Researcher: The binder covers a surface made mostly of loops on a bacterial DUF1036 domain-containing protein, where glycines and prolines lie among tyrosines and isoleucines.

The target's sequence is MQLHFRNSYGPRIWVAIMYYDTGCNSYGSPWATRGWWAIDYGTSAYVLNTNNRYAYFYAEAADGAVWAGPYGPIYVPQSAFSLCENIGQTGARIVGLREVYIPSDSHTVNLVP

The starting minibinder, 65 residues long, is QLDPDNAMLLIEKETGEYYVVFYDKDTLEELGRVQITKAQKNELYRLKQAGDREGFKEAVRRILQ

A model of the two together, with the target as the first chain:
């Protein structure tokens, strides 16, 4: 199953995700984290191929808009990253996540006002 | 000040040390952290994975004592 994000909002959006990955079990969690995808207005990014119908995301736009929710929270470094749920570093921000249900072989989360 | 309802696990990437980190519920700014043992980290993670929110909070309260 494929997950995409589309910027239907305006200013550039940066997306981070948390997704199921049993490789992270060696760190006590079957959840991985990855960011950032930069998505310009009217474009989409393919961010994930997964066998789990649930994934999680955080997004922020250049104008300060935020897409966040009650899941997690997780650590997000400022630079590009690929980590496991509980892995952090000094100076990384803490963000809350939205849940995504992936209903089909390809799904797009449309980021809107 | 340090609220068990707003606590999360941390494995510090550079040192491999384990912490419970407390954050402000509204701003998500870090308010403080407590270094914990691997056994405490494993118990807290097990409780989180099980969805045992009350058990997780109680385990955090014990760490604060």
């Amino acid at each position: 199953m494929q997950l995409h994000f589309r910027n239907s909002y305006g200013p550039r959006i940066w997306v981070a995700i948390m997704y199921y990955d049993t490789g992270c079990n060696s760190y006590g969690s079957p959840w991985a984290t990855r960011g950032w995808w930069a998505i310009d207005y009217g474009t989409s990014a393919y961010v994930l191929n997964t066998n789990n119908r649930y994934a999680y995301f955080y997004a922020e736009a250049a104008d300060g808009a935020v897409w966040a929710g009650p899941y997690g929270p997780i650590y997000v470094p400022q630079s590009a990253f690929s980590l496991c749920e509980n892995i952090g570093q000094t100076g990384a921000r803490i963000v809350g996540l939205r849940e995504v249900y992936i209903p089909s072989d390809s799904h797009t989360v449309n980021l809107v006002p | 000040q340090l609220d068990p309802d707003n606590a999360m696990l941390l494995i510090e990437k550079e040192t491999g040390e384990y912490y419970v980190v407390f954050y402000d519920k509204d701003t998500l700014e870090e308010l403080g952290r407590v270094q914990i043992t691997k056994a405490q980290k494993n118990e807290l993670y097990r409780l989180k994975q099980a969805g045992d929110r009350e058990g997780f909070k109680e385990a955090v309260r014990r760490i604060l004592q």

How do they meet?

Modeller: The binder's first strand forms backbone hydrogen bonds with target Asn86 and Gly88. Binder Met8, Tyr23 and Leu28 cover the area around target Pro73 and Ile94, while a binder helix faces the target's Gly28 loop. All structures and outcomes here are computer predictions, and real binding may differ.

Researcher: Taking that design as the template, predict the consequence of Y45F for target engagement.

Modeller: Probably stronger engagement, so it becomes the template. In the binder's helix, Tyr45 hydrogen-bonds to target Gly28 and Ser29 and touches Pro30. Phe45 gives up those bonds and settles against target Tyr27, Gly28 and Asn86, while binder Lys48 gains a hydrogen bond to that asparagine. Losing the hydroxyl may free the ring to pack more comfortably.

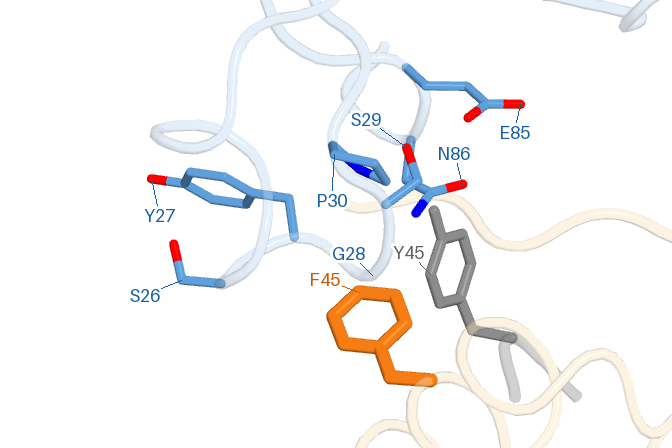
Y45F beside target Tyr27, Gly28, Ser29 and Asn86, with the old side chain gray, the new one orange and target residues blue. These views use one predicted model apiece and draw its polar contacts as dashes; the text goes by what most predictions agree on, which may be fewer bonds.

Researcher: With M8D, is the binder predicted to become less sticky?

Modeller: Yes, much less. Met8, on the binder's first strand, nestles against target Pro73, Ile74, Tyr75 and Ile94. With aspartate, no reliable bound arrangement emerges. Burying a short, charged side chain among these greasy groups would presumably cost too much lost hydration.

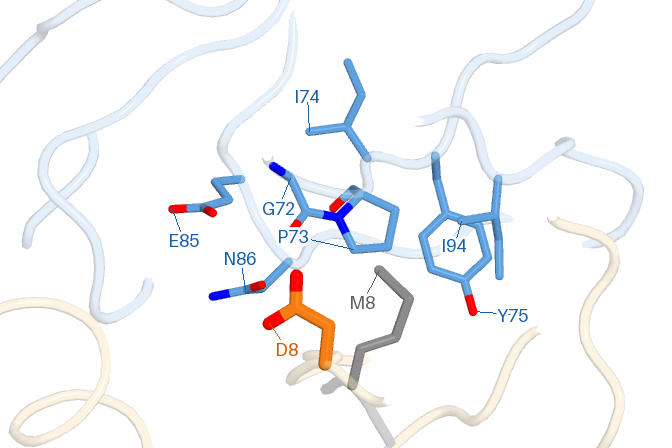
M8D with target Pro73, Ile74, Tyr75 and Ile94.

Researcher: What's the expected binding outcome of M8E?

Modeller: A large reduction, again without a trustworthy placement of the binder. Glutamate is closer to methionine in length, yet still brings a carboxylate to the hydrophobic patch around target Pro73. That suggests charge is a bigger problem than reach.

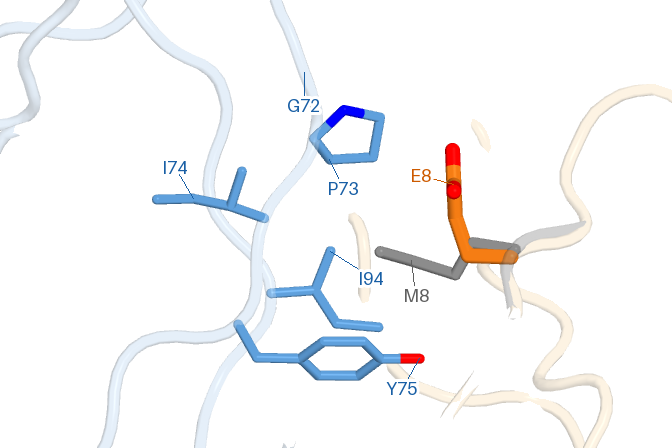
M8E laid onto the earlier design's pose, near target Pro73, Tyr75 and Ile94.

Researcher: In which direction does Y23E shift predicted affinity?

Modeller: Sharply downward. Tyr23, on the binder's second strand, rests on target Pro73, and aromatic faces generally pair well with proline rings. Glutamate offers no such face, though the variant's position is too uncertain to describe new contacts.

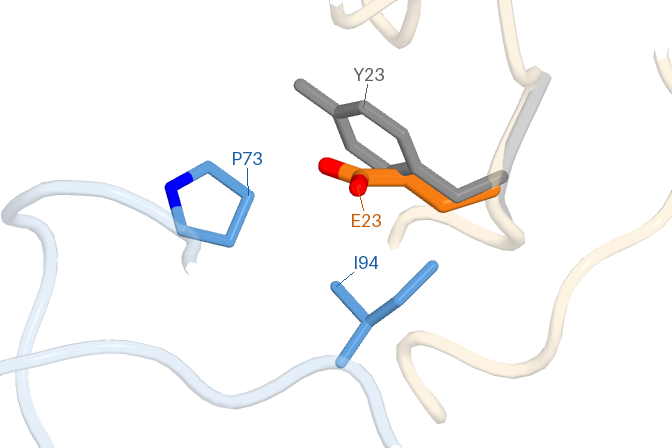
Y23E with target Pro73 and Ile94.

Researcher: Predict what M8F does to engagement.

Modeller: It probably weakens it. Phe8 keeps methionine's contacts with target Pro73, Tyr75 and Ile94 but loses Ile74. New hydrogen bonds from binder Glu30 and Arg33 to target Tyr75 don't make up the difference. A rigid ring may follow this surface less closely than a flexible chain, so Met8 stays.

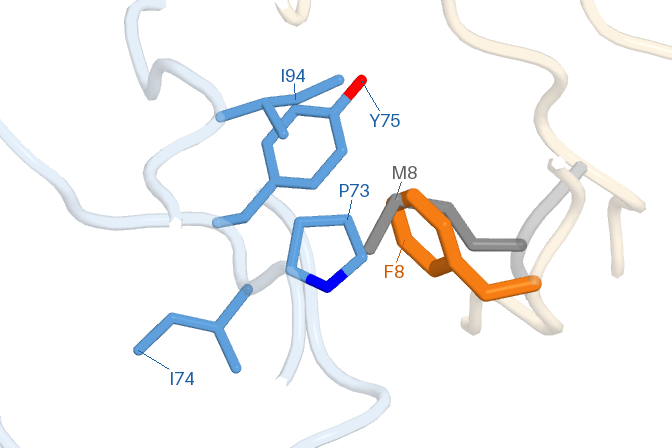
M8F among target Pro73, Ile74, Tyr75 and Ile94.

Researcher: Would you expect L28Y to make the binder less sticky?

Modeller: No, it is predicted to be stickier, and the template takes it on. Leu28, in a binder loop, touches target Ile94 and Val95. Tyrosine keeps Ile94 and trades Val95 for Pro73 and Gly96. Its broad ring seems to bridge the two stretches of target chain better.

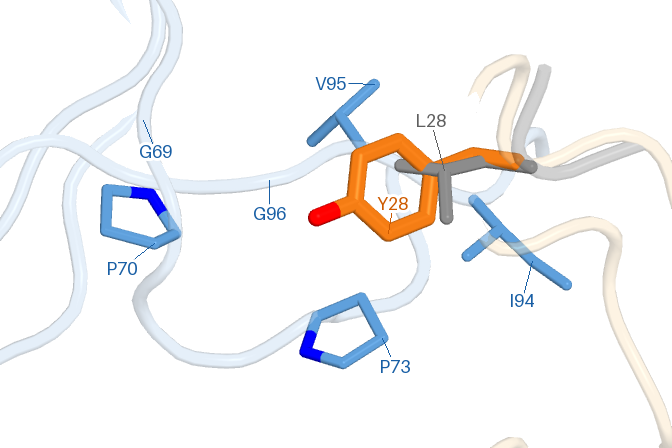
L28Y with target Pro73, Ile94, Val95 and Gly96.

Researcher: What's the modelled outcome of Y28D?

Modeller: A large reduction in binding. Binder Asp28 still touches target Ile94 and hydrogen-bonds to the backbone of Gly96, but the ring's packing on Pro73 and Gly96 is gone. Binder Leu9 also leaves target Asn86. The hydrogen bond appears a poor exchange for nonpolar coverage.

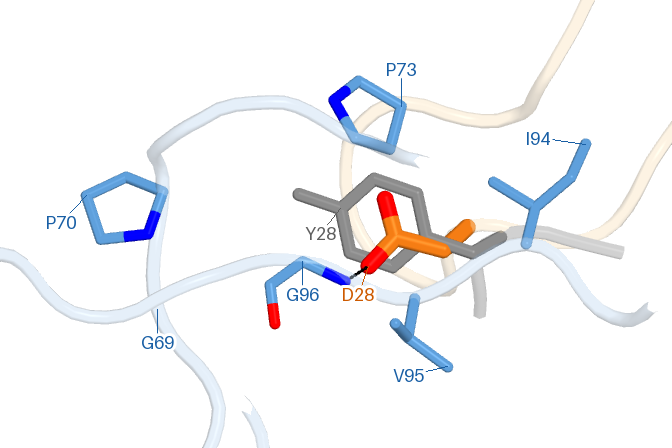
Y28D near target Pro73, Ile94 and Gly96.

Researcher: Which way would M8I/Y23L move affinity?

Modeller: Affinity likely drops. Binder Ile8 holds target Pro73 and Tyr75 but loses Ile74 and Ile94, while binder Leu23 shifts from Pro73 to Ile94. Both substitutions are hydrophobic, which suggests shape matters here too, although their effects can't be separated.

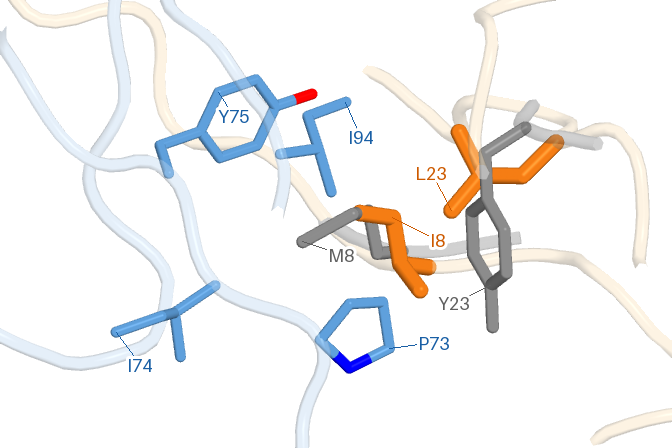
M8I/Y23L with target Pro73, Ile74, Tyr75 and Ile94.

Researcher: Predict the consequence of Y23E now that the template has Tyr28.

Modeller: Probably much weaker engagement, with no dependable bound structure, as before. Binder Tyr28 also covers target Pro73, but apparently cannot compensate for replacing the Tyr23 ring with a negative charge.

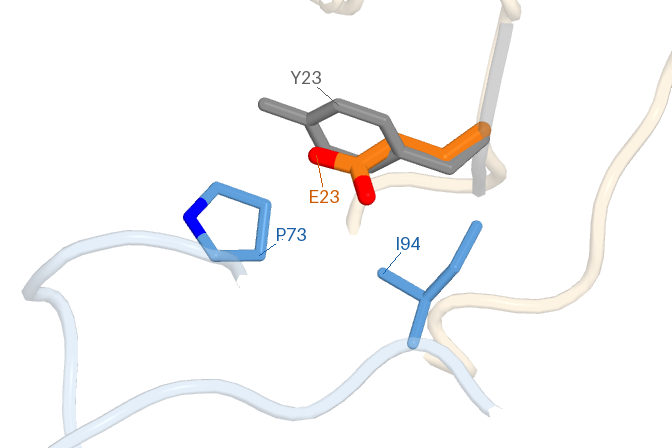
Y23E on the Tyr28 template, beside target Pro73 and Ile94.

Researcher: Does I11V make the binder less sticky in the model?

Modeller: No, it is predicted to be about equally sticky, and the template keeps Ile11. Valine at this first-strand position preserves the backbone hydrogen bonds to target Asn86 and Gly88 and the packing on Tyr27. It loses target Ile87, but that contact seems dispensable.

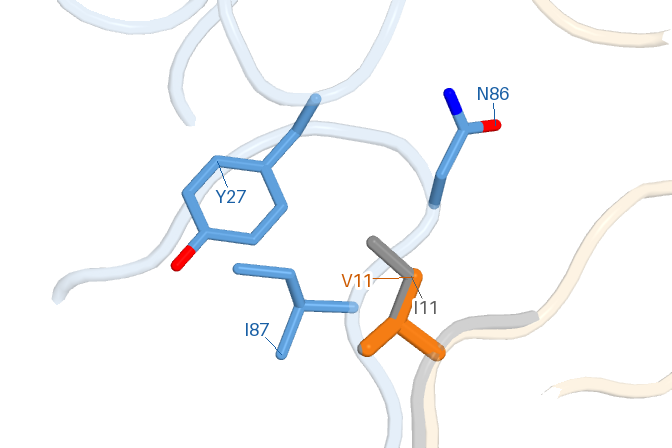
I11V with target Tyr27, Asn86 and Ile87.

Researcher: What binding outcome do you expect from K13L?

Modeller: A reduction. Lys13, in the loop after the binder's first strand, lies against target Leu83 and Gln89. Leucine keeps Gln89 and the backbone bond to Gly88, but swaps Leu83 for Ile87, and binder Glu14 loses touch with Gln89. Lysine's reach or its charge may be what suits this spot.

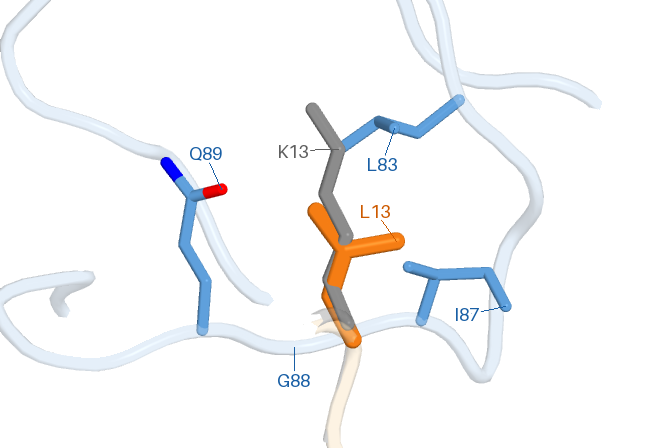
K13L with target Leu83, Ile87, Gly88 and Gln89.

Researcher: Predict the direction in which F45Y shifts affinity.

Modeller: Likely downward. Binder Tyr45 regains its hydrogen bond to target Ser29 but leaves Tyr27 and Asn86. Binder Lys48 and Gln49 also lose their bonds to target Asn86 and Asn25, respectively. This agrees with the first round: the predictions prefer the ring without its hydroxyl.

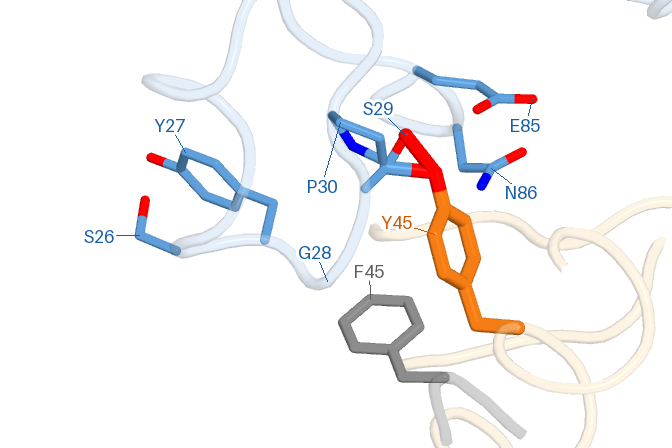
F45Y with target Tyr27, Gly28, Ser29 and Asn86.

Researcher: What would E30Q/Q49M do to engagement?

Modeller: It probably becomes much stronger, and both substitutions join the template. Binder Glu30, in a loop, only grazes target Ile94; glutamine packs against it and hydrogen-bonds to the backbone of Ala92. In the binder's helix, Met49 gives up glutamine's hydrogen bonds to target Asn25 and lies along Asn25, Gly28, Ser29 and Pro30. Removing a charge near Ile94 and covering more of that loop could each help, but this round can't apportion the gain.

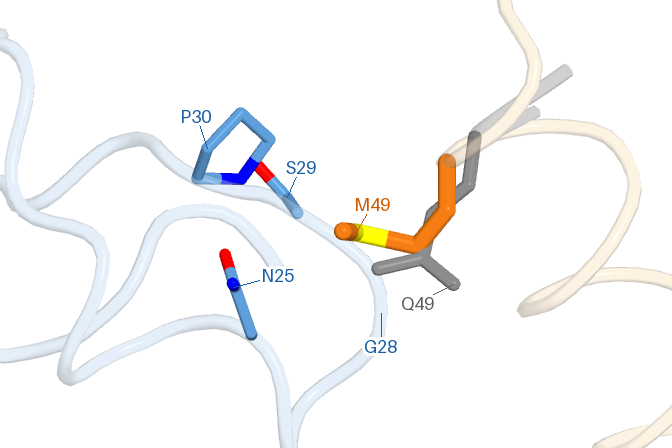
Q49M with target Asn25, Gly28, Ser29 and Pro30.

Researcher: With K13R/Q30W, is the binder expected to become less sticky?

Modeller: No, stickier by prediction, so this is the new template. Binder Trp30 loses the bond to target Ala92 but spreads across Tyr75, Gln89, Thr90, Gly91 and Ile94. Binder Arg13 keeps lysine's hold on target Leu83, Ile87 and Gly88, while leaving Gln89. Tryptophan's wide footprint is a tempting explanation, though neither substitution appears alone.

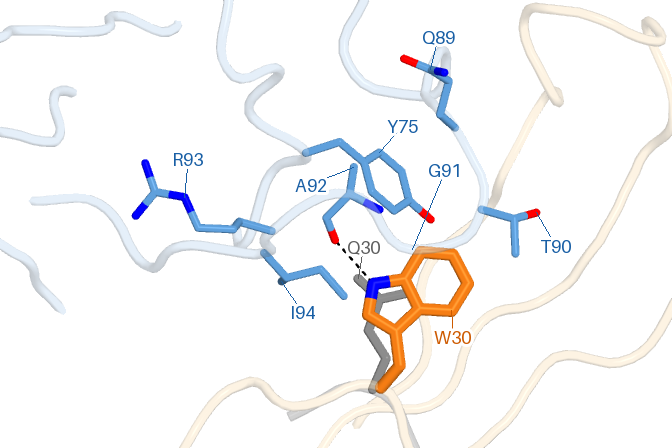
Q30W with target Tyr75, Gln89, Thr90, Gly91 and Ile94.

Researcher: What's the predicted binding outcome of I11T/R13H?

Modeller: A reduction. The backbone hydrogen bonds survive at both positions, but binder Thr11 loses isoleucine's packing on target Tyr27, Asn86 and Ile87, and binder His13 no longer reaches target Leu83. Either loss could be responsible. Backbone pairing seems to need support from the side chains.

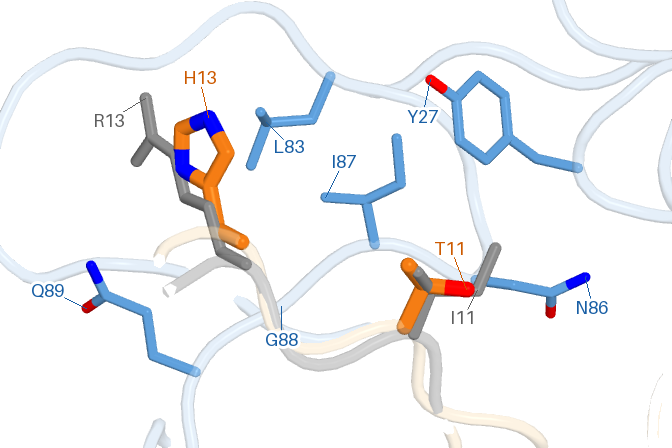
I11T/R13H with target Tyr27, Leu83, Asn86 and Ile87.

Researcher: Which way does L10A shift affinity?

Modeller: It likely falls steeply. Leu10, on the binder's first strand, packs against target Tyr75 and Gly88, whereas alanine reaches only Tyr75. Binder Trp30, Arg33 and Met49 also lose contact with target Gly91, Thr90 and Asn25, respectively. Leucine's bulk may fill a central space and help seat the rest of the interface.

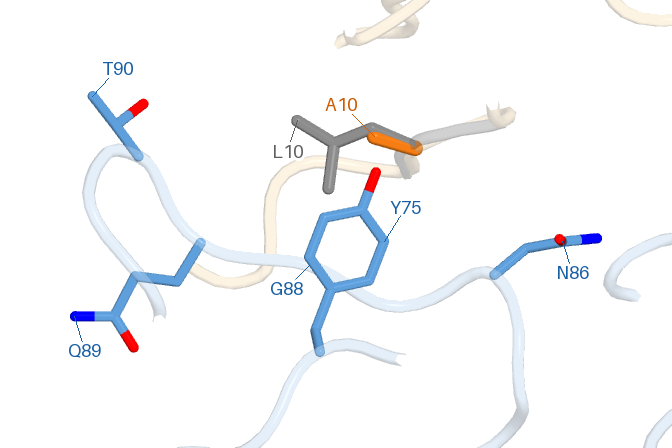
L10A with target Tyr75, Gly88 and Thr90.

Researcher: Predict the consequence of W30S/F45T for engagement.

Modeller: Probably weaker engagement. Binder Ser30 only skims target Ile94 where tryptophan covers a broad area, and binder Thr45 keeps target Gly28 but loses Tyr27. A new hydrogen bond from binder Arg13 to target Gln89 doesn't offset this. Losing aromatic surface is the likely cause, though each position's share is unknown.

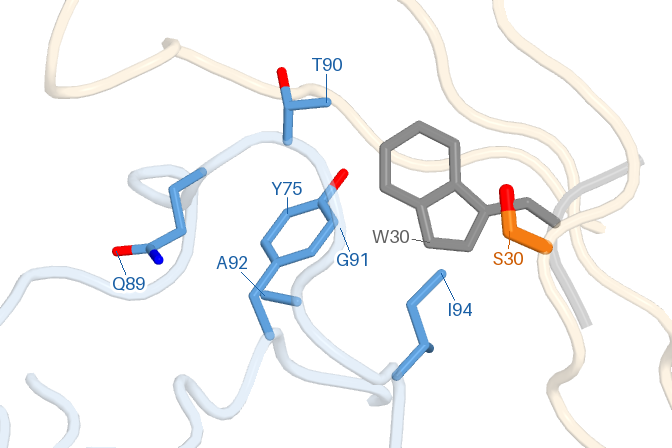
W30S with target Tyr75, Gln89, Thr90, Gly91 and Ile94.

Researcher: Which design is best overall?

Modeller: The template from round fourteen, carrying K13R/L28Y/E30W/Y45F/Q49M relative to the start. Its interface is modelled with confidence, and it is predicted to bind far better than the starting design.

Its sequence is QLDPDNAMLLIERETGEYYVVFYDKDTYEWLGRVQITKAQKNELFRLKMAGDREGFKEAVRRILQ

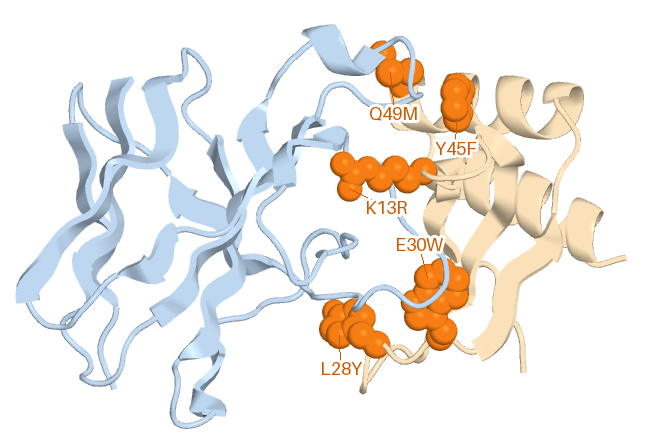
The final complex, with the target pale blue, the binder pale orange and side chains that differ from the start as orange spheres.

Researcher: So what does this target want from a binder?

Modeller: The predictions favor a strand that pairs with the backbone of target Asn86 and Gly88, supported by nonpolar side chains. At binder position 10 that means leucine's bulk, and at 11 isoleucine or valine against target Tyr27. Position 13 seems best served by lysine or arginine reaching target Leu83.

Around target Pro73, Tyr75 and Ile94, they favor a flexible methionine at binder position 8 and tyrosines at 23 and 28. On the target's Gly28 loop, they prefer phenylalanine to tyrosine at binder position 45. Binder Trp30 and Met49 add broad coverage, though each arrives with another substitution. The best design also keeps a salt bridge from binder Lys48 to target Glu85.

Above all, the predictions argue against acidic side chains at binder positions 8, 23 and 28, and against shrinking Leu10. They also discourage giving up close nonpolar packing just to gain a hydrogen bond.